# Side-chain swaps in a nanobody against a DUF3501 protein

The target is a bacterial protein containing DUF3501, a domain of unknown function. The site combines a helical face with neighboring strands and loops.

Target sequence: MQRILRQDIRNLYEYEQLRKQFVAHIIELKKRRRIAVGPQVSFVFENRDTVQFQIQEMLRAERIVDEDKIQDEMDVYNSLIPPADALSATMFIEIVELRKIKQEIERFVGLERENRVRLELGDFQIPAIFESGHSTEFRISAVQYLTFPFSPEQKNVFCQRREPIRLRIHHPNYQHAAVLPPEMLAELSADLEGPLAPLIGGLR

Starting nanobody: QVQLVESGGGLVQAGGSLRLSCAASGFLIGSAYTAWYRQAPGKEREWVAAIDPPGDRTKYADSVKGRFTISRDNAKNTVYLQMNSLKPEDTAVYYCYVFNDEDYWGQGTQVTVSA

In silico complex, binder last:
């Protein structure tokens, strides 16, 4: 998926004129890109539009107009754009009891370890790759950034949609799965196939 | 319901220090962009400092860099602004801000720095 380019970024004045429409678009887009897996974890699958929204909102919030600072924000958030033949997601851990934040977060320590968060596609399992720096042996951030890398075979199985596709968390303290709904599968298949998605029967 | 409550403002002499607190409820503060803004009398609200979840980055306005430190205590669900070497031009109402698909603002806390 192509990175956000400087020419894609609207200045603060232009963005204020477009913001209401863009917010409405992002709300609709996220209905097809957000999924809960159990009561405490949710995922948002990122694309160019969700990343551009984050960049523009941060530039707006900080009133950034300096070109070097604009590029710095772009560089940080462009890391969330799905690489070639991959999906990218932001994972959120929600804590119900504020008095127990430390205790509740500690239940998720080790979630980033091999194959504890994965996509399940027929006989294939695709472990999530966690961005480093958000966890230690003893702590985990409530927000994590994930990549799901696909082989050509896995991409074909995903895009054919012949069997349910699941997002699974298999951690000693948290075991849940969710089936990806059809509208999400359509969005994510387009992410994997790039800007000109072929017909499903006409595999690339 | 997201609620943000600032505290720690007050009157201090130039060169002094204050620590502002922003206690959050209704969401985990570690999962969202959190910032401090300030508004001096007759001026527009200006951004001061932020913590951004990607890379857990701290960012500062040039006018406060080296003097102010933003930090977060996730166990207390609270963001802090440590303000050192305060100047009369730092006098303002300081606001806590959170962005989590929507804008949320605290009520503000007054900081007054006497010459």
């Amino acid at each position: 998926m192509q990175r956000i380019l400087r020419q894609d970024i609207r200045n603060l004045y232009e963005y204020e004129q477009l913001r209401k429409q863009f917010v409405a678009h992002i709300i609709e887009l996220k209905k097809r890109r957000r999924i809960a897996v159990g009561p405490q974890v949710s995922f948002v699958f990122e694309n160019r539009d969700t990343v551009q929204f984050q960049i523009q909102e941060m530039l707006r919030a900080e009133r950034i107009v300096d070109e070097d600072k604009i590029q710095d924000e772009m560089d940080v958030y462009n890391s969330l754009i799905p690489p070639a033949d991959a999906l990218s997601a932001t994972m959120f851990i929600e804590i119900v009891e504020l008095r127990k934040i430390k205790q509740e977060i500690e239940r998720f320590v080790g979630l980033e370890r091999e194959n504890r968060v994965r996509l399940e596609l027929g006989d294939f399992q695709i472990p999530a790759i966690f961005e480093s720096g958000h966890s230690t042996e003893f702590r985990i951030s409530a927000v994590q950034y994930l990549t799901f890398p696909f082989s050509p075979e896995q991409k074909n199985v995903f895009c054919q949609r012949r069997e349910p596709i699941r997002l699974r968390i298999h951690h000693p303290n948290y075991q849940h799965a969710a089936v990806l709904p059809p509208e999400m599968l359509a969005e994510l298949s387009a992410d994997l196939e790039g800007p000109l998605a072929p017909l499903i029967g006409g595999l690339r | 319901q997201v609620q943000l409550v600032e505290s720690g403002g007050g009157l201090v002499q130039a060169g002094g220090s204050l620590r502002l607190s922003c206690a959050a409820s209704g969401f985990l503060i570690g999962s969202a962009y959190t910032a401090w803004y300030r508004q001096a009398p007759g001026k527009e609200r200006e951004w001061v400092a932020a913590i951004d979840p990607p890379g857990d980055r701290t960012k500062y306005a040039d006018s406060v860099k080296g003097r102010f430190t933003i930090s977060r205590d996730n166990a207390k669900n609270t963001v802090y602004l440590q303000m050192n070497s305060l100047k009369p031009e730092d006098t303002a109402v300081y606001y806590c801000y959170v962005f989590n698909d929507e804008d949320y603002w605290g009520q503000g806390t007054q900081v007054t720095v006497s010459a």

Numbering runs sequentially along each chain, with no antibody scheme. Every structure and every effect on binding here comes from computer prediction, not measurement.

At the start, the binder's CDR1 reaches the target's Ile95 and Ile101 on one side and Met58 and Glu62 on the other. CDR2 lies by target Glu73, Val76 and Tyr77, and CDR3 by target Arg19, Lys30 and Phe53. Each mutant is built on the current lead, initially this starting design, and compared with it.

## Charged contacts and the first two loops

Predicted binding, given p.Arg57Val/p.Asp103Lys, drops. The binder's Arg57 originally forms a salt bridge with target Glu73 and rests on Val76, while its Asp103 pairs with target Arg19 but sits near the like-charged Glu57. The mutant cannot be placed reliably. Losing either ion pair could hurt, but the swaps come together, so neither can be blamed individually.

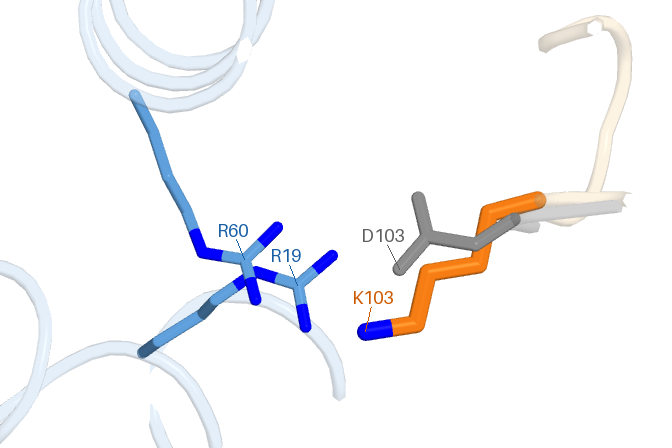
The p.Asp103Lys swap, overlaid on the earlier design's pose near target Arg19 and Arg60, with the old side chain gray, the new one orange and target residues blue. Each close-up shows one of several predicted models, with close polar atoms joined by dashes; only those that persist from model to model count as bonds in the text.

The model suggests that p.Lys59Arg, placed in the current lead, is unfavorable to binding. The binder's Lys59 bridges target Glu62 and Glu73. Arginine keeps the charge, yet gives no dependable pose, so perhaps its broad guanidinium group fits poorly between these acids.

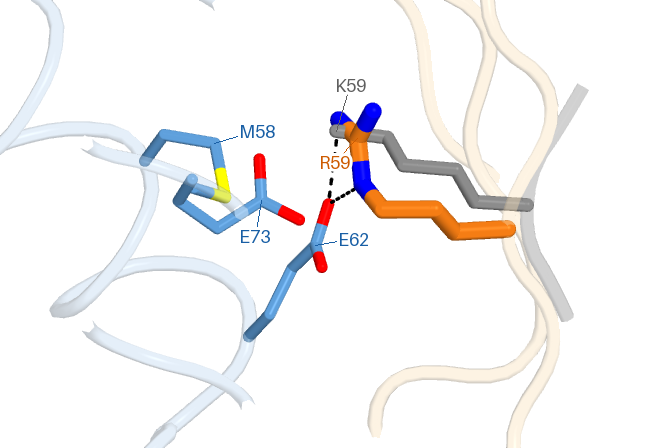
The p.Lys59Arg swap beside target Met58, Glu62 and Glu73.

Binding-wise, the p.Leu28Ile mutant is predicted to be impaired. The binder's Leu28 nestles against target Glu94, Ile95 and Ile101, whereas the isoleucine version has no trustworthy placement. The two residues are equally large and similarly greasy, which suggests that branching next to the backbone is the problem.

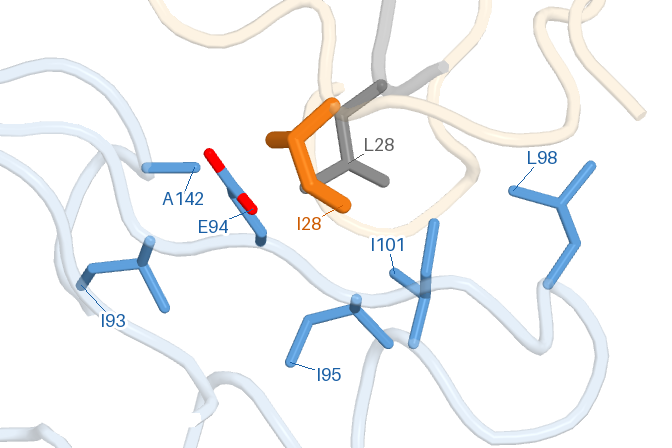
The p.Leu28Ile swap among target Ile93, Glu94, Ile95, Leu98, Ile101 and Ala142.

With p.Pro53Ala/p.Gly55Phe, computed binding rises, and this mutant becomes the current lead. Both original CDR2 residues only graze the target, as does the new Ala53. Phe55, however, lies against target Val76, Tyr77, Leu80 and Tyr145. The binder's Pro54 moves from target Tyr77 to Val143, and its Asp52 loses a hydrogen bond to Tyr77. Covering a hydrophobic patch with a ring is a plausible explanation, although neither swap is tested alone.

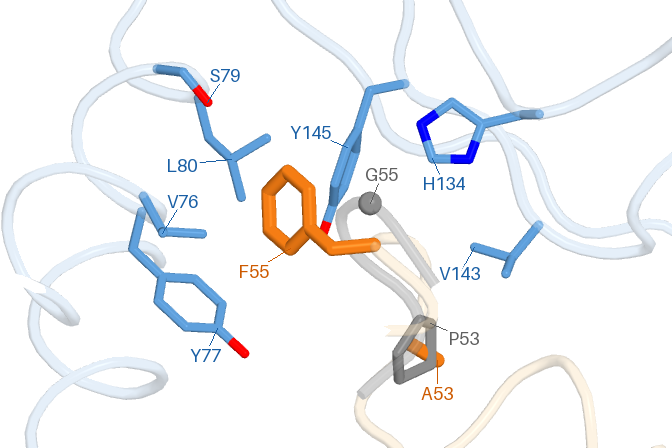
The p.Pro53Ala/p.Gly55Phe swaps with target Val76, Tyr77, Leu80, His134, Val143 and Tyr145.

## Along CDR1

In the current lead, p.Ser31Met appears unfavorable to predicted binding. The binder's Ser31 touches target Phe92, and methionine extends that contact to Glu94 and Val143. Meanwhile the binder's Pro54 gains a backbone hydrogen bond to target Tyr145 but leaves Val143, and its Phe55 leaves Tyr145. The longer side chain may gain its contacts at CDR2's expense.

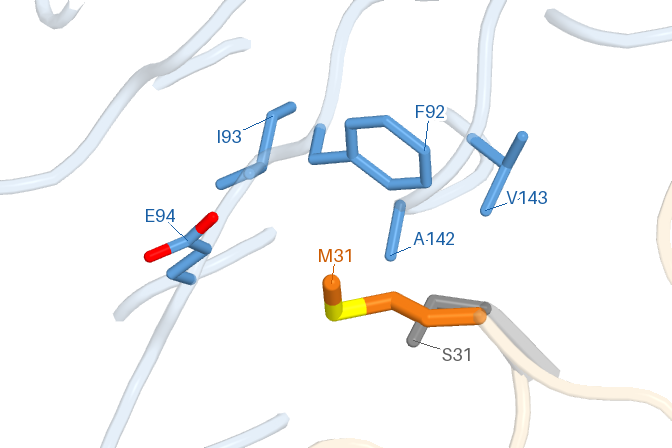
The p.Ser31Met swap near target Phe92, Glu94, Ala142 and Val143.

For binding, the p.Leu28Tyr mutant is modelled as impaired. Tyrosine keeps target Ile95 and Ile101 and trades Glu94 for Ala142. CDR2 picks up hydrogen bonds, but the binder's Pro54, Phe99 and Asp103 lose hold of target Val143, Glu57 and Arg19, respectively. The bulky ring may be shifting the whole nanobody.

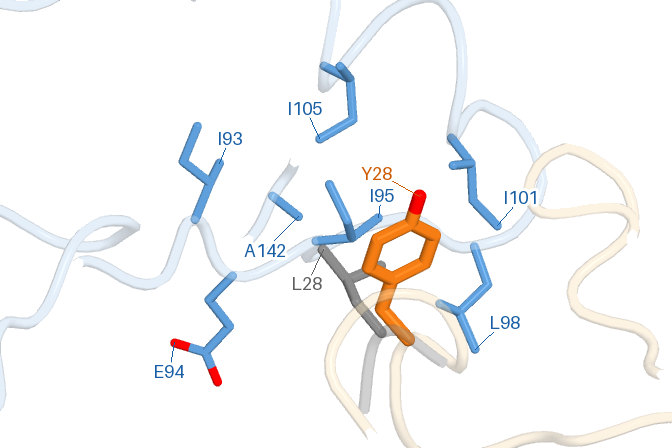
The p.Leu28Tyr swap among target Ile95, Leu98, Ile101, Ile105 and Ala142.

Expected binding, given p.Gly30Ser, stays about level, and the swap is not kept. The binder's Gly30 only brushes target Val143, and serine does little more with Ala142 and Val143. A small addition at the edge of the interface apparently has little to gain or disturb.

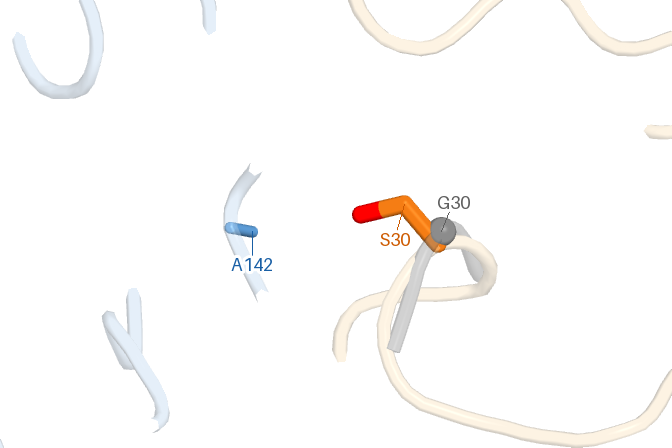
The p.Gly30Ser swap next to target Ala142.

It seems that p.Tyr33Phe is strongly unfavorable to computed binding. The binder's Tyr33 sits against target Met58, Ala61 and Glu62 and forms a hydrogen bond with Glu62. Phenylalanine lacks only the hydroxyl, yet the model no longer settles on a pose, pointing to that bond as an anchor.

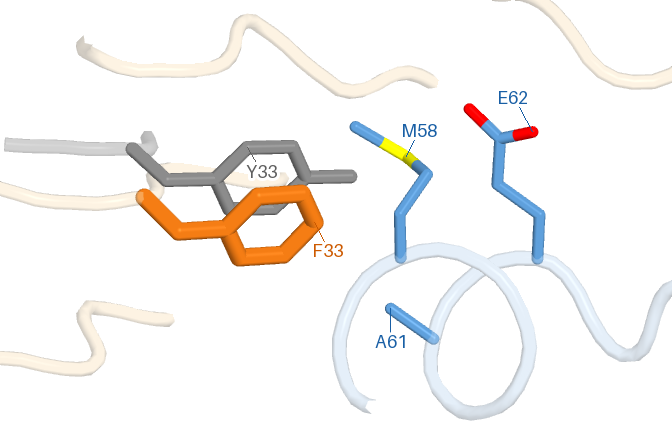
The p.Tyr33Phe swap facing target Met58, Ala61 and Glu62.

## CDR3 and the flanks of the site

Binding-wise, the p.Asp101Tyr mutant is predicted to be improved, and it takes over as the current lead. The binder's Asp101 forms salt bridges with target Lys30 and Arg34. Tyrosine gives those up, leans on target Ile26, Lys30 and Phe53, and makes a hydrogen bond to Lys30. Exposed ion pairs compete with water, so burying nonpolar surface while keeping a polar tip may be worth more here.

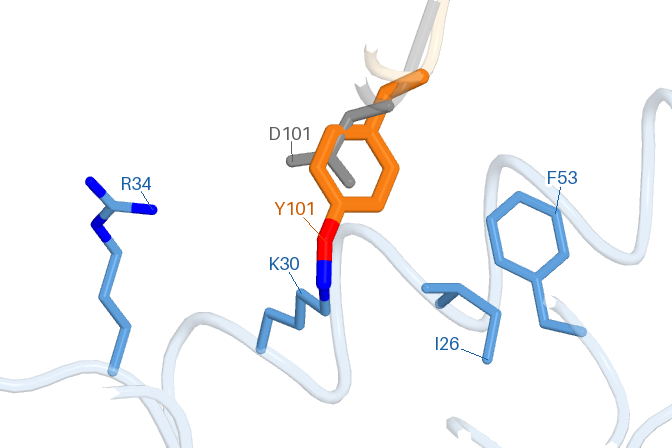
The p.Asp101Tyr swap with target Ile26, Lys30, Arg34 and Phe53.

Given p.Leu28Asp, modelled binding drops sharply. Leucine's close fit to target Glu94, Ile95 and Ile101 gives way to glancing contact with Ile93, Ile95 and Ala142. CDR2 gains some contacts, but the binder's Phe55 loses target Tyr145 and its Tyr101 loses Ile26. A short, charged side chain is a poor match for this greasy patch. Together with isoleucine and tyrosine, it suggests that both leucine's shape and its hydrophobicity matter.

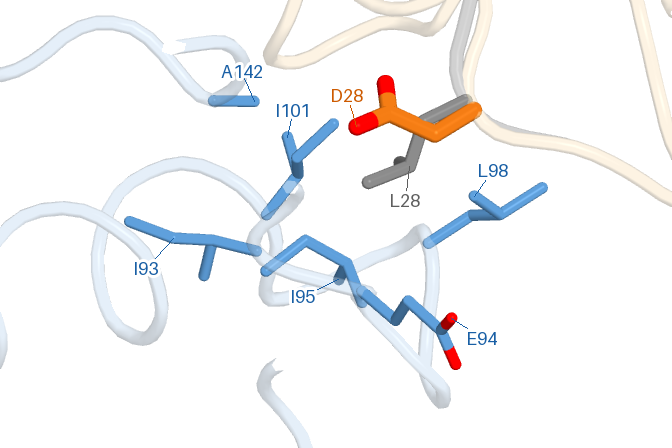
The p.Leu28Asp swap among target Ile93, Glu94, Ile95, Ile101 and Ala142.

The prediction is that p.Arg57Asn, placed in the current lead, is very unfavorable to binding. No reliable pose emerges. Short, neutral asparagine cannot reproduce arginine's salt bridge to target Glu73 and probably cannot cover Val76 as well. This fits the earlier mutant carrying valine here and argues for a long, positive side chain.

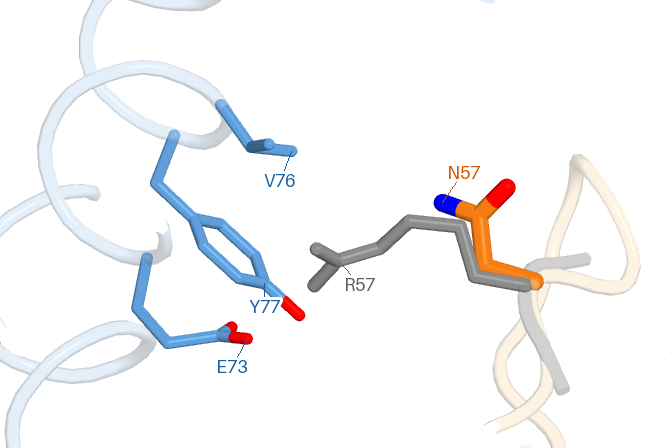
The p.Arg57Asn swap, overlaid on the earlier design's pose by target Glu73, Val76 and Tyr77.

## Around the CDR2 tip

In binding terms, the p.Pro54His mutant is computed to be impaired. In the current lead, the binder's Pro54 rests on target Tyr145. Histidine keeps that contact and adds Tyr77, to which the binder's Asp52 regains its hydrogen bond, but the binder's Phe55 comes off Tyr145. A polar ring may be costly to bury in this largely hydrophobic spot.

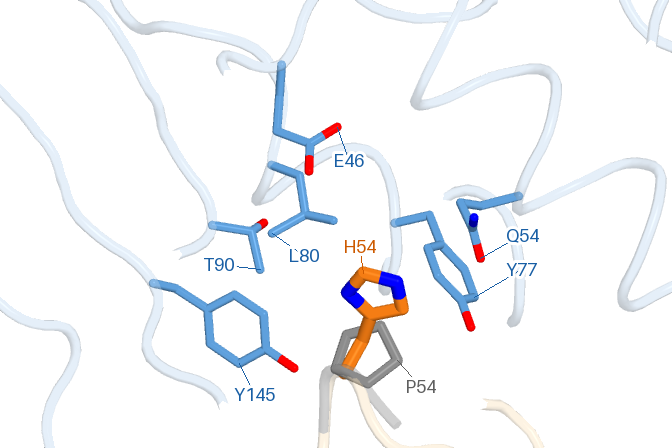
The p.Pro54His swap near target Glu46, Gln54, Tyr77, Leu80 and Tyr145.

Predicted binding, given p.Pro54Leu, rises, making this mutant the current lead. Where proline meets target Tyr145, leucine reaches Leu80, Val143 and Gln144. The binder's Tyr101 loses its hydrogen bond to target Lys30, and Phe55 again loses target Tyr145, so the latter loss alone cannot explain the histidine result. An aliphatic side chain probably fills this space better than proline or histidine.

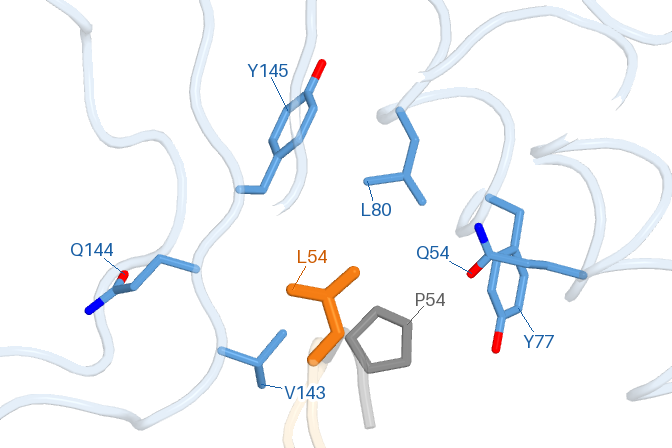
The p.Pro54Leu swap with target Tyr77, Leu80, Val143, Gln144 and Tyr145.

It appears that p.Asp52Val is unfavorable to expected binding. The binder's Asp52 has no consistent target partner at this stage, and valine only skims target Met58 and Tyr77. Its Leu54 loses target Gln144, while contacts appear elsewhere, including a salt bridge from binder Asp62 to target Lys69. The contacts do not clearly explain the decline, though aspartate might help shape the loop.

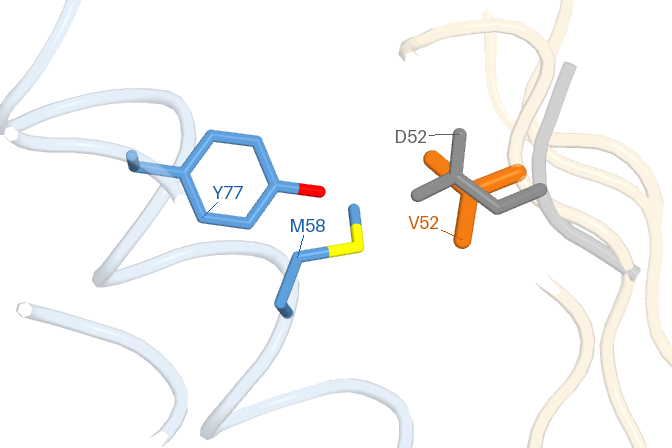
The p.Asp52Val swap beside target Met58 and Tyr77.

## Where CDR1 and CDR3 meet the target

Binding-wise, the p.Ser31Gly mutant is predicted to be severely impaired. Serine and glycine both make only faint contact with target Phe92 and Val143. The binder's Leu54 loses target Gln144, its Asp52 approaches the like-charged target Glu73, and its Asn77 gains target Leu98. These shifts hardly account for so large a fall. Glycine may loosen CDR1, which, with the methionine result, suggests a need for a small side chain.

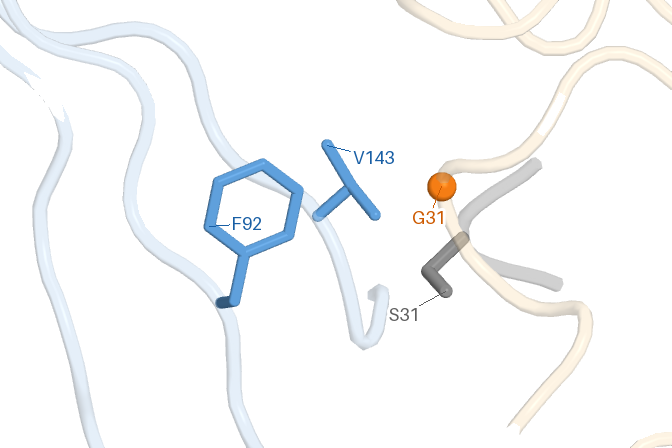
The p.Ser31Gly swap by target Phe92 and Val143.

With p.Asp103Ser, computed binding rises, and the swap is kept. In the current lead, the binder's Asp103 pairs with target Arg19 and Arg60 but sits close to Glu57. Serine only brushes Arg19 and Glu57. The binder's Tyr101 moves from target Ile26 and Phe53 to Val44, its Asn100 gains target Phe92, and its Ser31 gains target Ala142. A neutral residue may relieve repulsion and let CDR3 resettle. The earlier lysine here came with another swap, so it says little about charge.

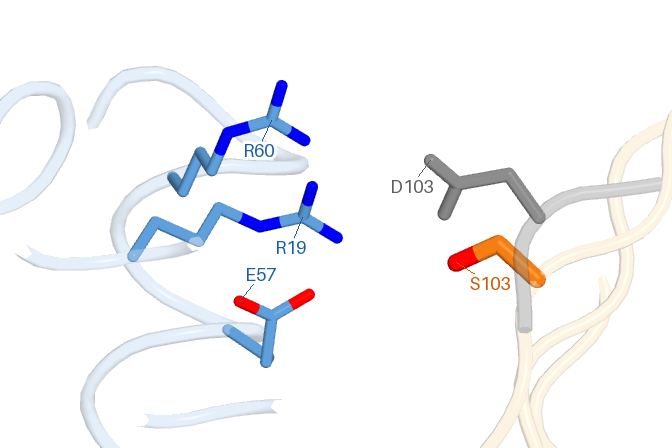
The p.Asp103Ser swap near target Arg19, Glu57 and Arg60.

## The assembled interface

The best design overall carries p.Pro53Ala/p.Pro54Leu/p.Gly55Phe/p.Asp101Tyr/p.Asp103Ser. Its predicted binding is far better than the starting design's, and its interface is modelled with confidence.

Final nanobody: QVQLVESGGGLVQAGGSLRLSCAASGFLIGSAYTAWYRQAPGKEREWVAAIDALFDRTKYADSVKGRFTISRDNAKNTVYLQMNSLKPEDTAVYYCYVFNYESYWGQGTQVTVSA

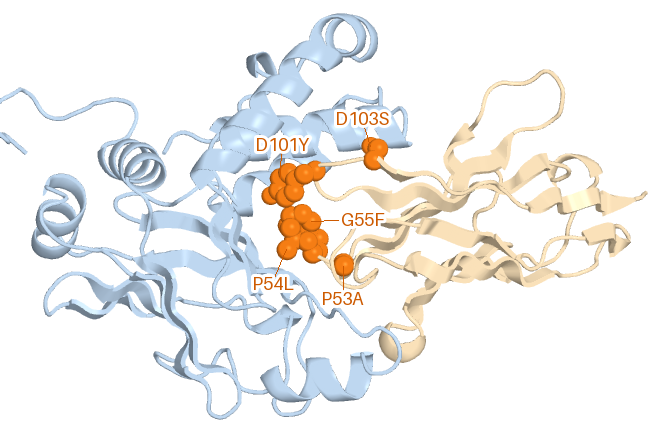
The whole final complex, with the target pale blue, the binder pale orange and side chains that differ from the start as orange spheres.

The predictions favor precise polar partners for the target's acidic helical face. Keep the binder's Tyr33 for its hydrogen bond to target Glu62, its Lys59 between target Glu62 and Glu73, and its Arg57 at target Glu73. Framework Tyr37 and Trp47 also contact this face, though neither is varied.

The hydrophobic patches favor well-fitted nonpolar side chains: binder Leu28 against target Ile95 and Ile101, binder Leu54 against target Leu80, Val143 and Tyr145, and binder Phe55, introduced together with Ala53, against target Val76, Tyr77 and Leu80.

In CDR3, the predictions prefer neutral residues to the starting aspartates, with a small serine at 103 and tyrosine at 101. In the final model that tyrosine lies against target Lys30, Val44, Gln54 and Phe92 and forms a hydrogen bond with Glu46, while the binder's Phe99 covers target Phe53 and Glu57.

On the binder, the predictions argue against charge, bulk or altered branching at 28, methionine or glycine in place of Ser31, valine in place of Asp52, and histidine at 54. Even conservative swaps at Tyr33 and Lys59 are best avoided.